Researcher: The target is UPF0225 protein CTY14_00040 from Nitrosomonadales: MSECPCGSGNAYQACCEQYHLGIAAPNAEALMRSRYSAYVLKLEAYLLTTWHPDTRPADLNLNQDPIKWLGLQVKKYKKIDENHAVVEFVARYKHADNLSGRAERLHETSQFERIHANWYYLNGDHQ

The starting nanobody, numbered sequentially along its chain, is: QVQLQESGGGLVQAGGSLRLSCAASAAISRFYRMGWYRQAPGKERAAAAAATRGGYITAADSVKGRFTISRDNAKNTVYLQMNSLKPEDTAVYYCAARRGPINHETYWGQGTQVTVSS

A model of the two together, with the target as the first chain:
Amino acid sequence: MSECPCGSGNAYQACCEQYHLGIAAPNAEALMRSRYSAYVLKLEAYLLTTWHPDTRPADLNLNQDPIKWLGLQVKKYKKIDENHAVVEFVARYKHADNLSGRAERLHETSQFERIHANWYYLNGDHQ
Amino acid sequence: QVQLQESGGGLVQAGGSLRLSCAASAAISRFYRMGWYRQAPGKERAAAAAATRGGYITAADSVKGRFTISRDNAKNTVYLQMNSLKPEDTAVYYCAARRGPINHETYWGQGTQVTVSS
């Protein structure tokens, strides 16, 4: 109930909520976890504002594509340099109107860039 | 470098039917969502119908009950069956494929004209 959707084991209020309320994530892993939680909670503004300007979509319409997220496992975090990092993760999901179906697996390595002390999601490679 | 090739457009009288095809150069099971968008003259491009690889289907209210989307993974093809066509369905129809549920990289076809005469 109060547990953070990102799977850290901490309460939401002590984990991703601070970032959703405006505190900058301190690194790419924290940003990636907070963005996953934002997908679970349908926080579209947070997703768009933390999206790199060069790759940001015009809109997300998350309700048009109703996904039920089932969990996140961060596999690897690698800081490439002071302004670039990658996070490899696995997430599982189902579509809300097909909950009796098989869970789908998202395995992605997401790229992040820091601009003026803030981290942004750039893009990801599906594995 | 995925290529999407539409076919099946053309001129049809109101009340008629058309079937659009979109052949992909890569396995369509690798895309999270494939579907059809349309752009009528003077309008913005809008979603018409789409299907995810898990079988979730969406369609615009204006086409529900008349348009049916299907995926054939063996043929790497997505189809749009359009029945009971109306003049307001006149548009360029674009096939689109989105890579992932959070990776929004999208590939587009060239478009195929559908013209419905009264």

Modeller: Every structure and binding effect discussed here is a computational prediction, not a measurement.

Researcher: What do Y32R, R53E and P101M do together in the binder?

Modeller: They are predicted to be severely damaging. Originally, Y32 lies against the target's D65, Y93 and H95, R53 forms a salt bridge with its E104, and P101 meets its W69, Y93 and L106. No reliable pose emerges afterward. Losing two rings and placing an acid near target E104 could each contribute.

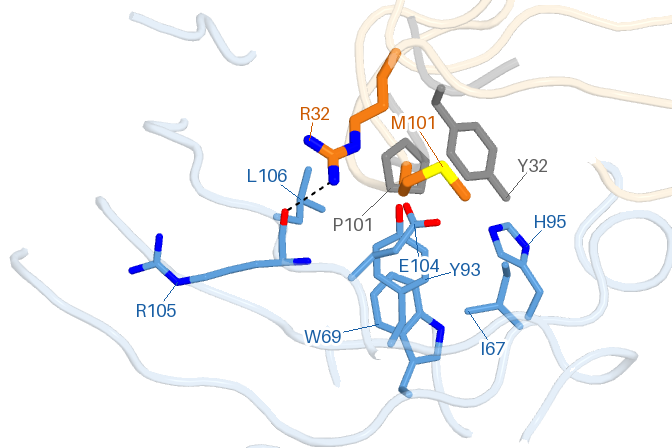
Y32R and P101M appear near target W69, Y93 and H95, with old side chains gray, new ones orange and target residues blue. Dashes in these pictures mark polar contacts in a single prediction; the description keeps to bonds found in a majority of the models.

Researcher: Back on the starting design, what about R99L?

Modeller: That is predicted to be tolerated, without displacing the running best. Arginine's salt bridge to target D125 disappears and leucine finds no lasting partner, which suggests the bridge contributes little.

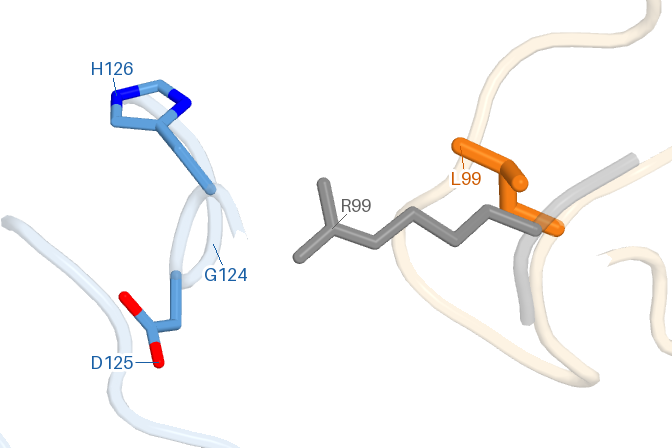
R99L is shown beside target G124, D125 and H126.

Researcher: How do R53A, G54A and P101T fare?

Modeller: The prediction is a highly damaging effect, with no dependable pose. Alanine cannot keep R53's bridge to target E104, and threonine puts a polar group where proline meets target W69 and L106. G54 only grazes the target, though its flexibility may matter. These effects cannot be separated.

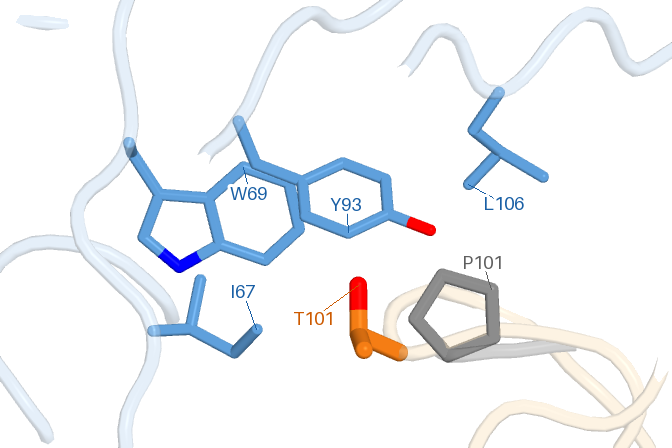
P101T is shown with target I67, W69, Y93 and L106.

Researcher: And Y56W, R99L and N103G?

Modeller: This design is predicted to be damaging. It enlarges a ring resting against target P66, H95 and D97, and removes the asparagine that hydrogen-bonds to the target's G124 backbone. Since R99L alone is tolerated, suspicion falls on the other substitutions, but the new pose is too uncertain to say more.

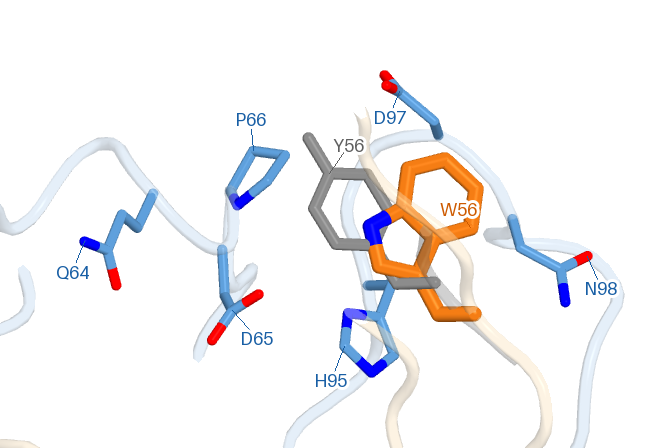
Y56W is shown near target P66, H95 and D97.

Researcher: What happens with R99Y alone?

Modeller: It is predicted to be neutral, so the start remains the running best. Tyrosine gives up the bridge to target D125 and just brushes its H126. The binder shifts, trading some hydrogen bonds for others.

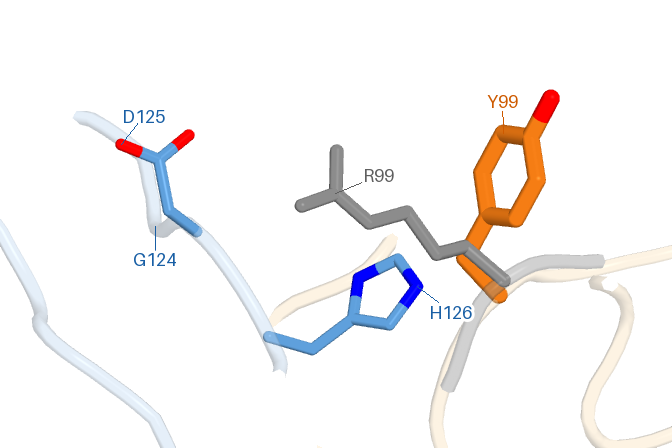
R99Y appears beside target D125 and H126.

Researcher: What about T52H, in CDR2?

Modeller: This substitution is predicted to be advantageous and enters the running best. Histidine keeps threonine's contact with target H95 and also hydrogen-bonds to target D65, so its longer, polar side chain seems to fit. Elsewhere, binder N103 gains hydrogen bonds to target R35, Y39 and E108, while binder Y32 loses its bond to H95.

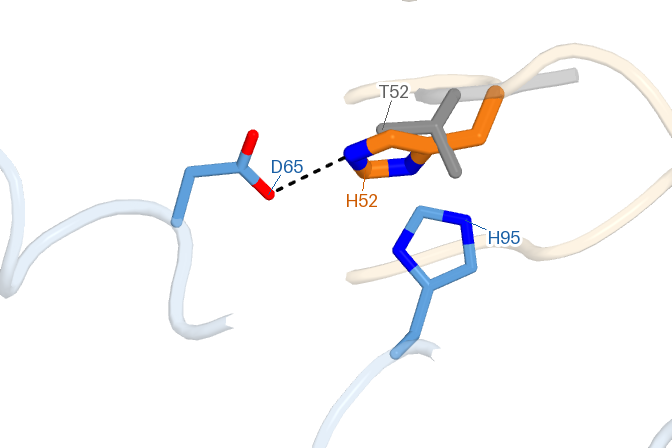
T52H is shown with target D65 and H95.

Researcher: With H52 in place, what does R30N do?

Modeller: It is predicted to be tolerated, but is not kept. This CDR1 arginine only skims target H126 and Q127, and asparagine makes no steady contact, so little appears to be at stake.

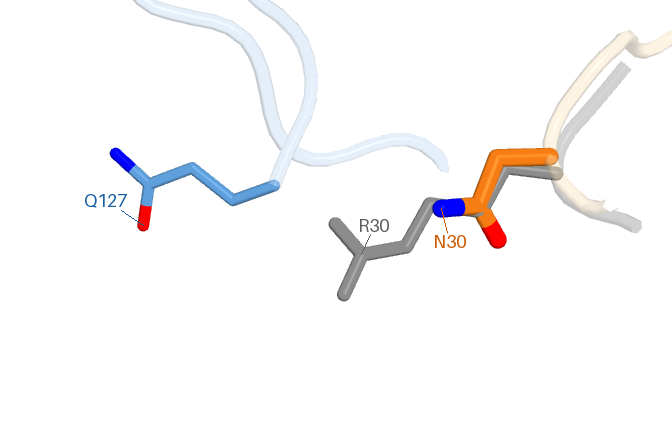
R30N appears near target Q127.

Researcher: And Y56R?

Modeller: A damaging effect is predicted. Tyrosine rests on target H95 and N98, whereas arginine keeps the H95 contact and forms salt bridges with target D65 and D97. Binder N103 also loses its bond to target E108. The new charge pairs may not repay the cost of shedding water and losing the ring.

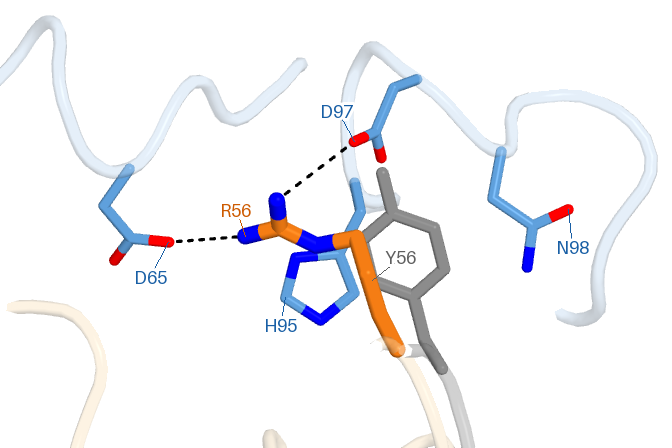
Y56R is shown among target D65, H95, D97 and N98.

Researcher: How does R33N with R53Y compare?

Modeller: The pair is predicted to be strongly damaging, and no trustworthy pose results. In the running best, R33 lightly touches target Q64 and D65, and R53 sits loosely near target E104. Such faint contacts do not explain so large a loss.

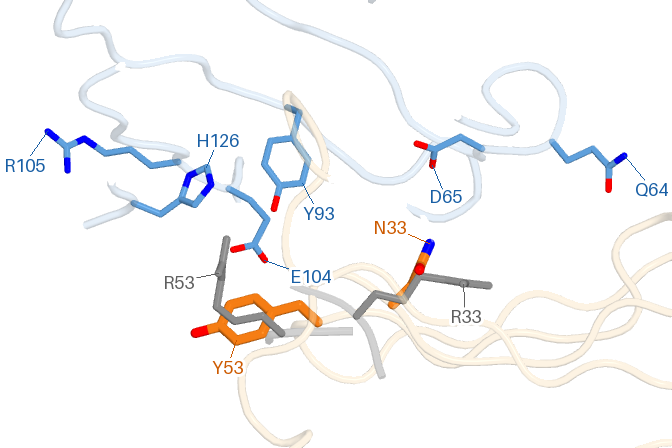
R53Y and R33N appear with target Q64, D65, Y93 and E104.

Researcher: What about R53E, Y56P and R99I?

Modeller: Together they are predicted to be very damaging. E53 has no stable partner, P56 touches target D97 instead of H95 and N98, and I99 stays peripheral. Binder H52 also loses its bond to target D65. Repulsion from target E104 or a loop distorted by proline could be responsible.

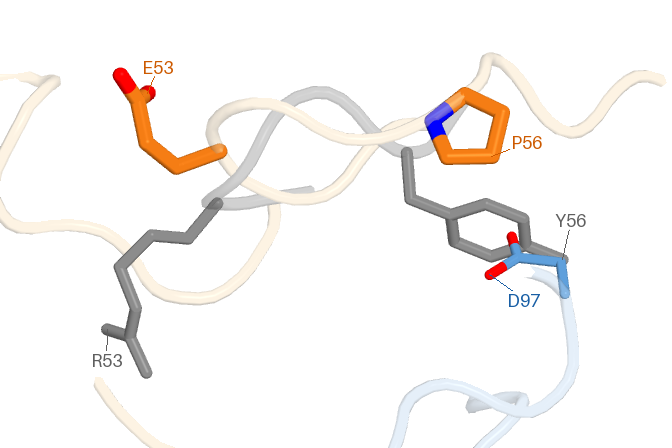
Y56P and R53E are shown with target D97, with the old binder laid onto the new pose.

Researcher: What do G100S and H104F do in CDR3?

Modeller: They are predicted to be advantageous, and both join T52H in the running best. Binder H104 hydrogen-bonds to target E108, whereas phenylalanine nestles among the target's Y39, W51, P57, L60 and L62. Serine adds only glancing contacts where glycine has no steady ones. Covering that hydrophobic patch plausibly outweighs the hydrogen bonds binder N103 loses, although neither substitution is tested alone.

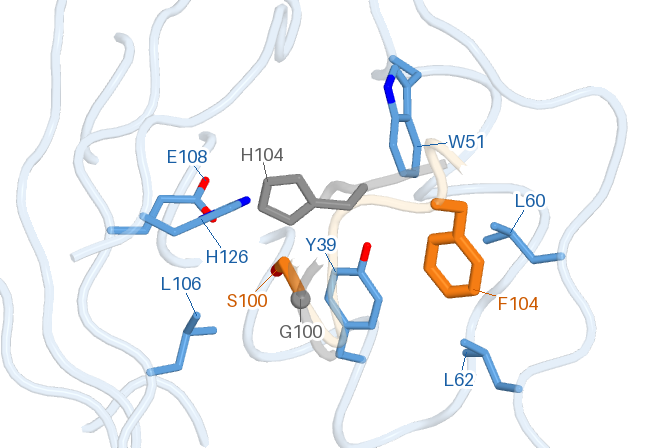
H104F and G100S appear with target Y39, W51, L60, L62 and E108.

Researcher: On that design, what does R53Y do by itself?

Modeller: It is predicted to be damaging. Tyrosine leans on target E104, which arginine only grazes, but lacks a complementary charge. Binder F104 also loses contact with target Y39 and P57, so part of the cost may arise there.

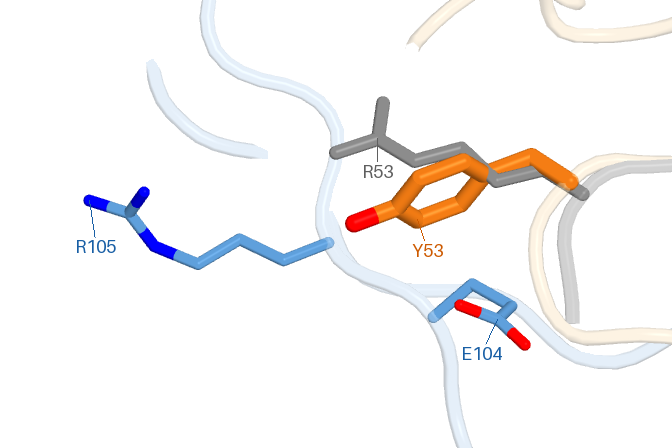
R53Y is shown beside target E104 and R105.

Researcher: And Y56R, I102P and F104L?

Modeller: That combination is predicted to be severely damaging. P102 loses isoleucine's contacts with target W69 and F89, and L104 reaches only target Y39 and I67. R56 pairs with target D97 but leaves H95. The pose shifts, and binder Y32 and H52 lose packing too. Poorer hydrophobic coverage is a likely cause, though Y56R carries a predicted cost of its own.

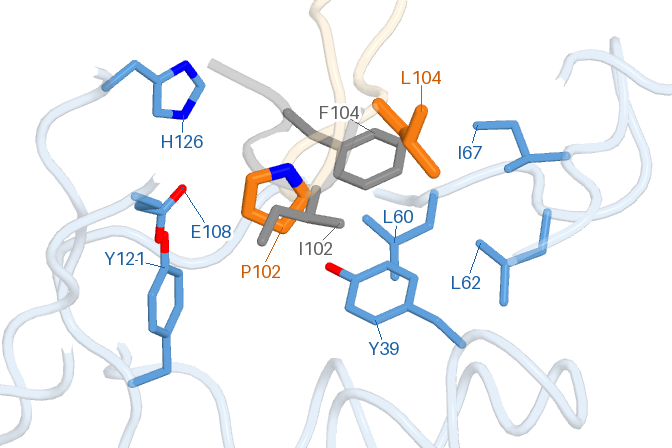
I102P and F104L appear near target Y39, L60, L62 and I67.

Researcher: What about R99S?

Modeller: Serine is predicted to be tolerated, leaving the running best unchanged. Arginine's packing against target H126 gives way to a hydrogen bond from the binder backbone, which needs no particular side chain.

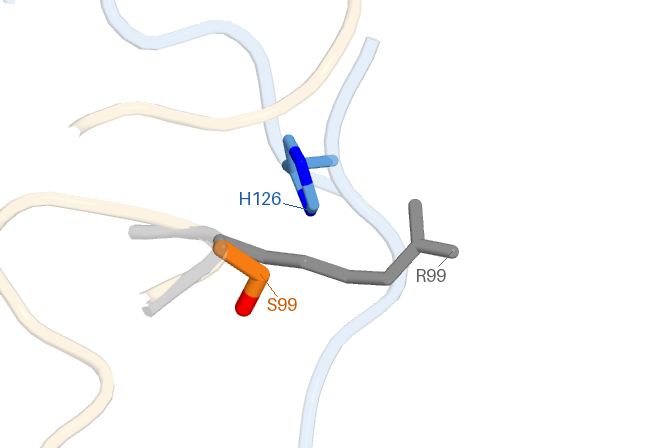
R99S is shown beside target H126.

Researcher: How do R30N, R99L and I102M fare together?

Modeller: They are predicted to be advantageous, and all are kept. N30 now rests against target Q127, and L99 retains packing on target H126 while adding a backbone hydrogen bond. M102 keeps target Y39, W69 and L106, but loses the F89 contact and the backbone bond to Y39. Binder R53 regains its bridge to target E104. R30N and R99L are each neutral in earlier designs, so flexible methionine may fit better, but its contribution is not isolated.

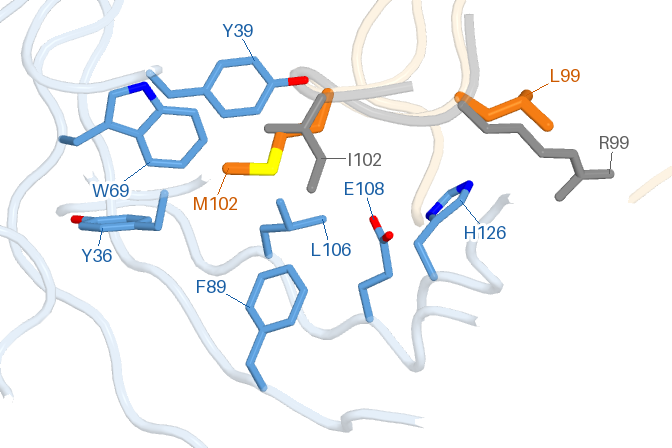
I102M and R99L appear with target Y39, W69, F89, L106 and H126.

Researcher: Which design is best overall?

Modeller: The one carrying R30N, T52H, R99L, G100S, I102M and H104F. Against the start, this set is predicted to be highly advantageous, with a confidently modelled interface. Its sequence is: QVQLQESGGGLVQAGGSLRLSCAASAAISNFYRMGWYRQAPGKERAAAAAAHRGGYITAADSVKGRFTISRDNAKNTVYLQMNSLKPEDTAVYYCAARLSPMNFETYWGQGTQVTVSS

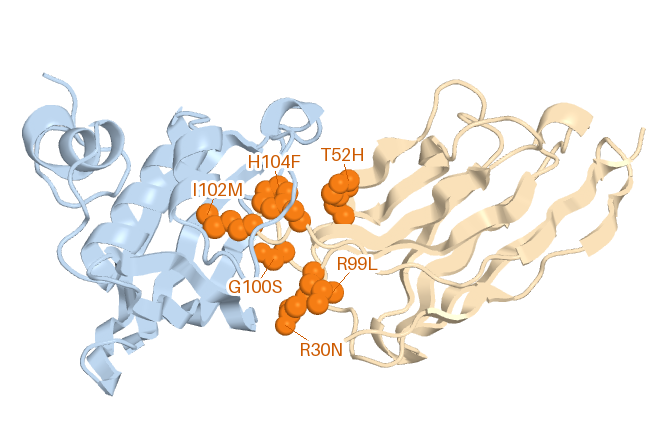
The final complex shows the target in pale blue and the binder in pale orange, with substituted side chains as orange spheres.

Researcher: So what does this target want from a binder?

Modeller: The predictions favor a hydrophobic CDR3. That means proline at 101 against target W69, Y93 and L106, a sizeable nonpolar residue such as methionine at 102 against target Y39, W69 and L106, and phenylalanine at 104 on the patch around target W51 and L60.

They also favor rings around target H95, supplied by binder Y32, H52 and Y56. Arginines at binder positions 53 and 98 complement target E104 and D65, although 98 is never varied, and 32 and 101 change only alongside other positions. Binder position 99 accepts leucine, tyrosine or serine, and position 30 accepts asparagine.

The predictions argue against replacing binder R53, trading Y56 for extra salt bridges, or shrinking the side chains at 102 and 104 together.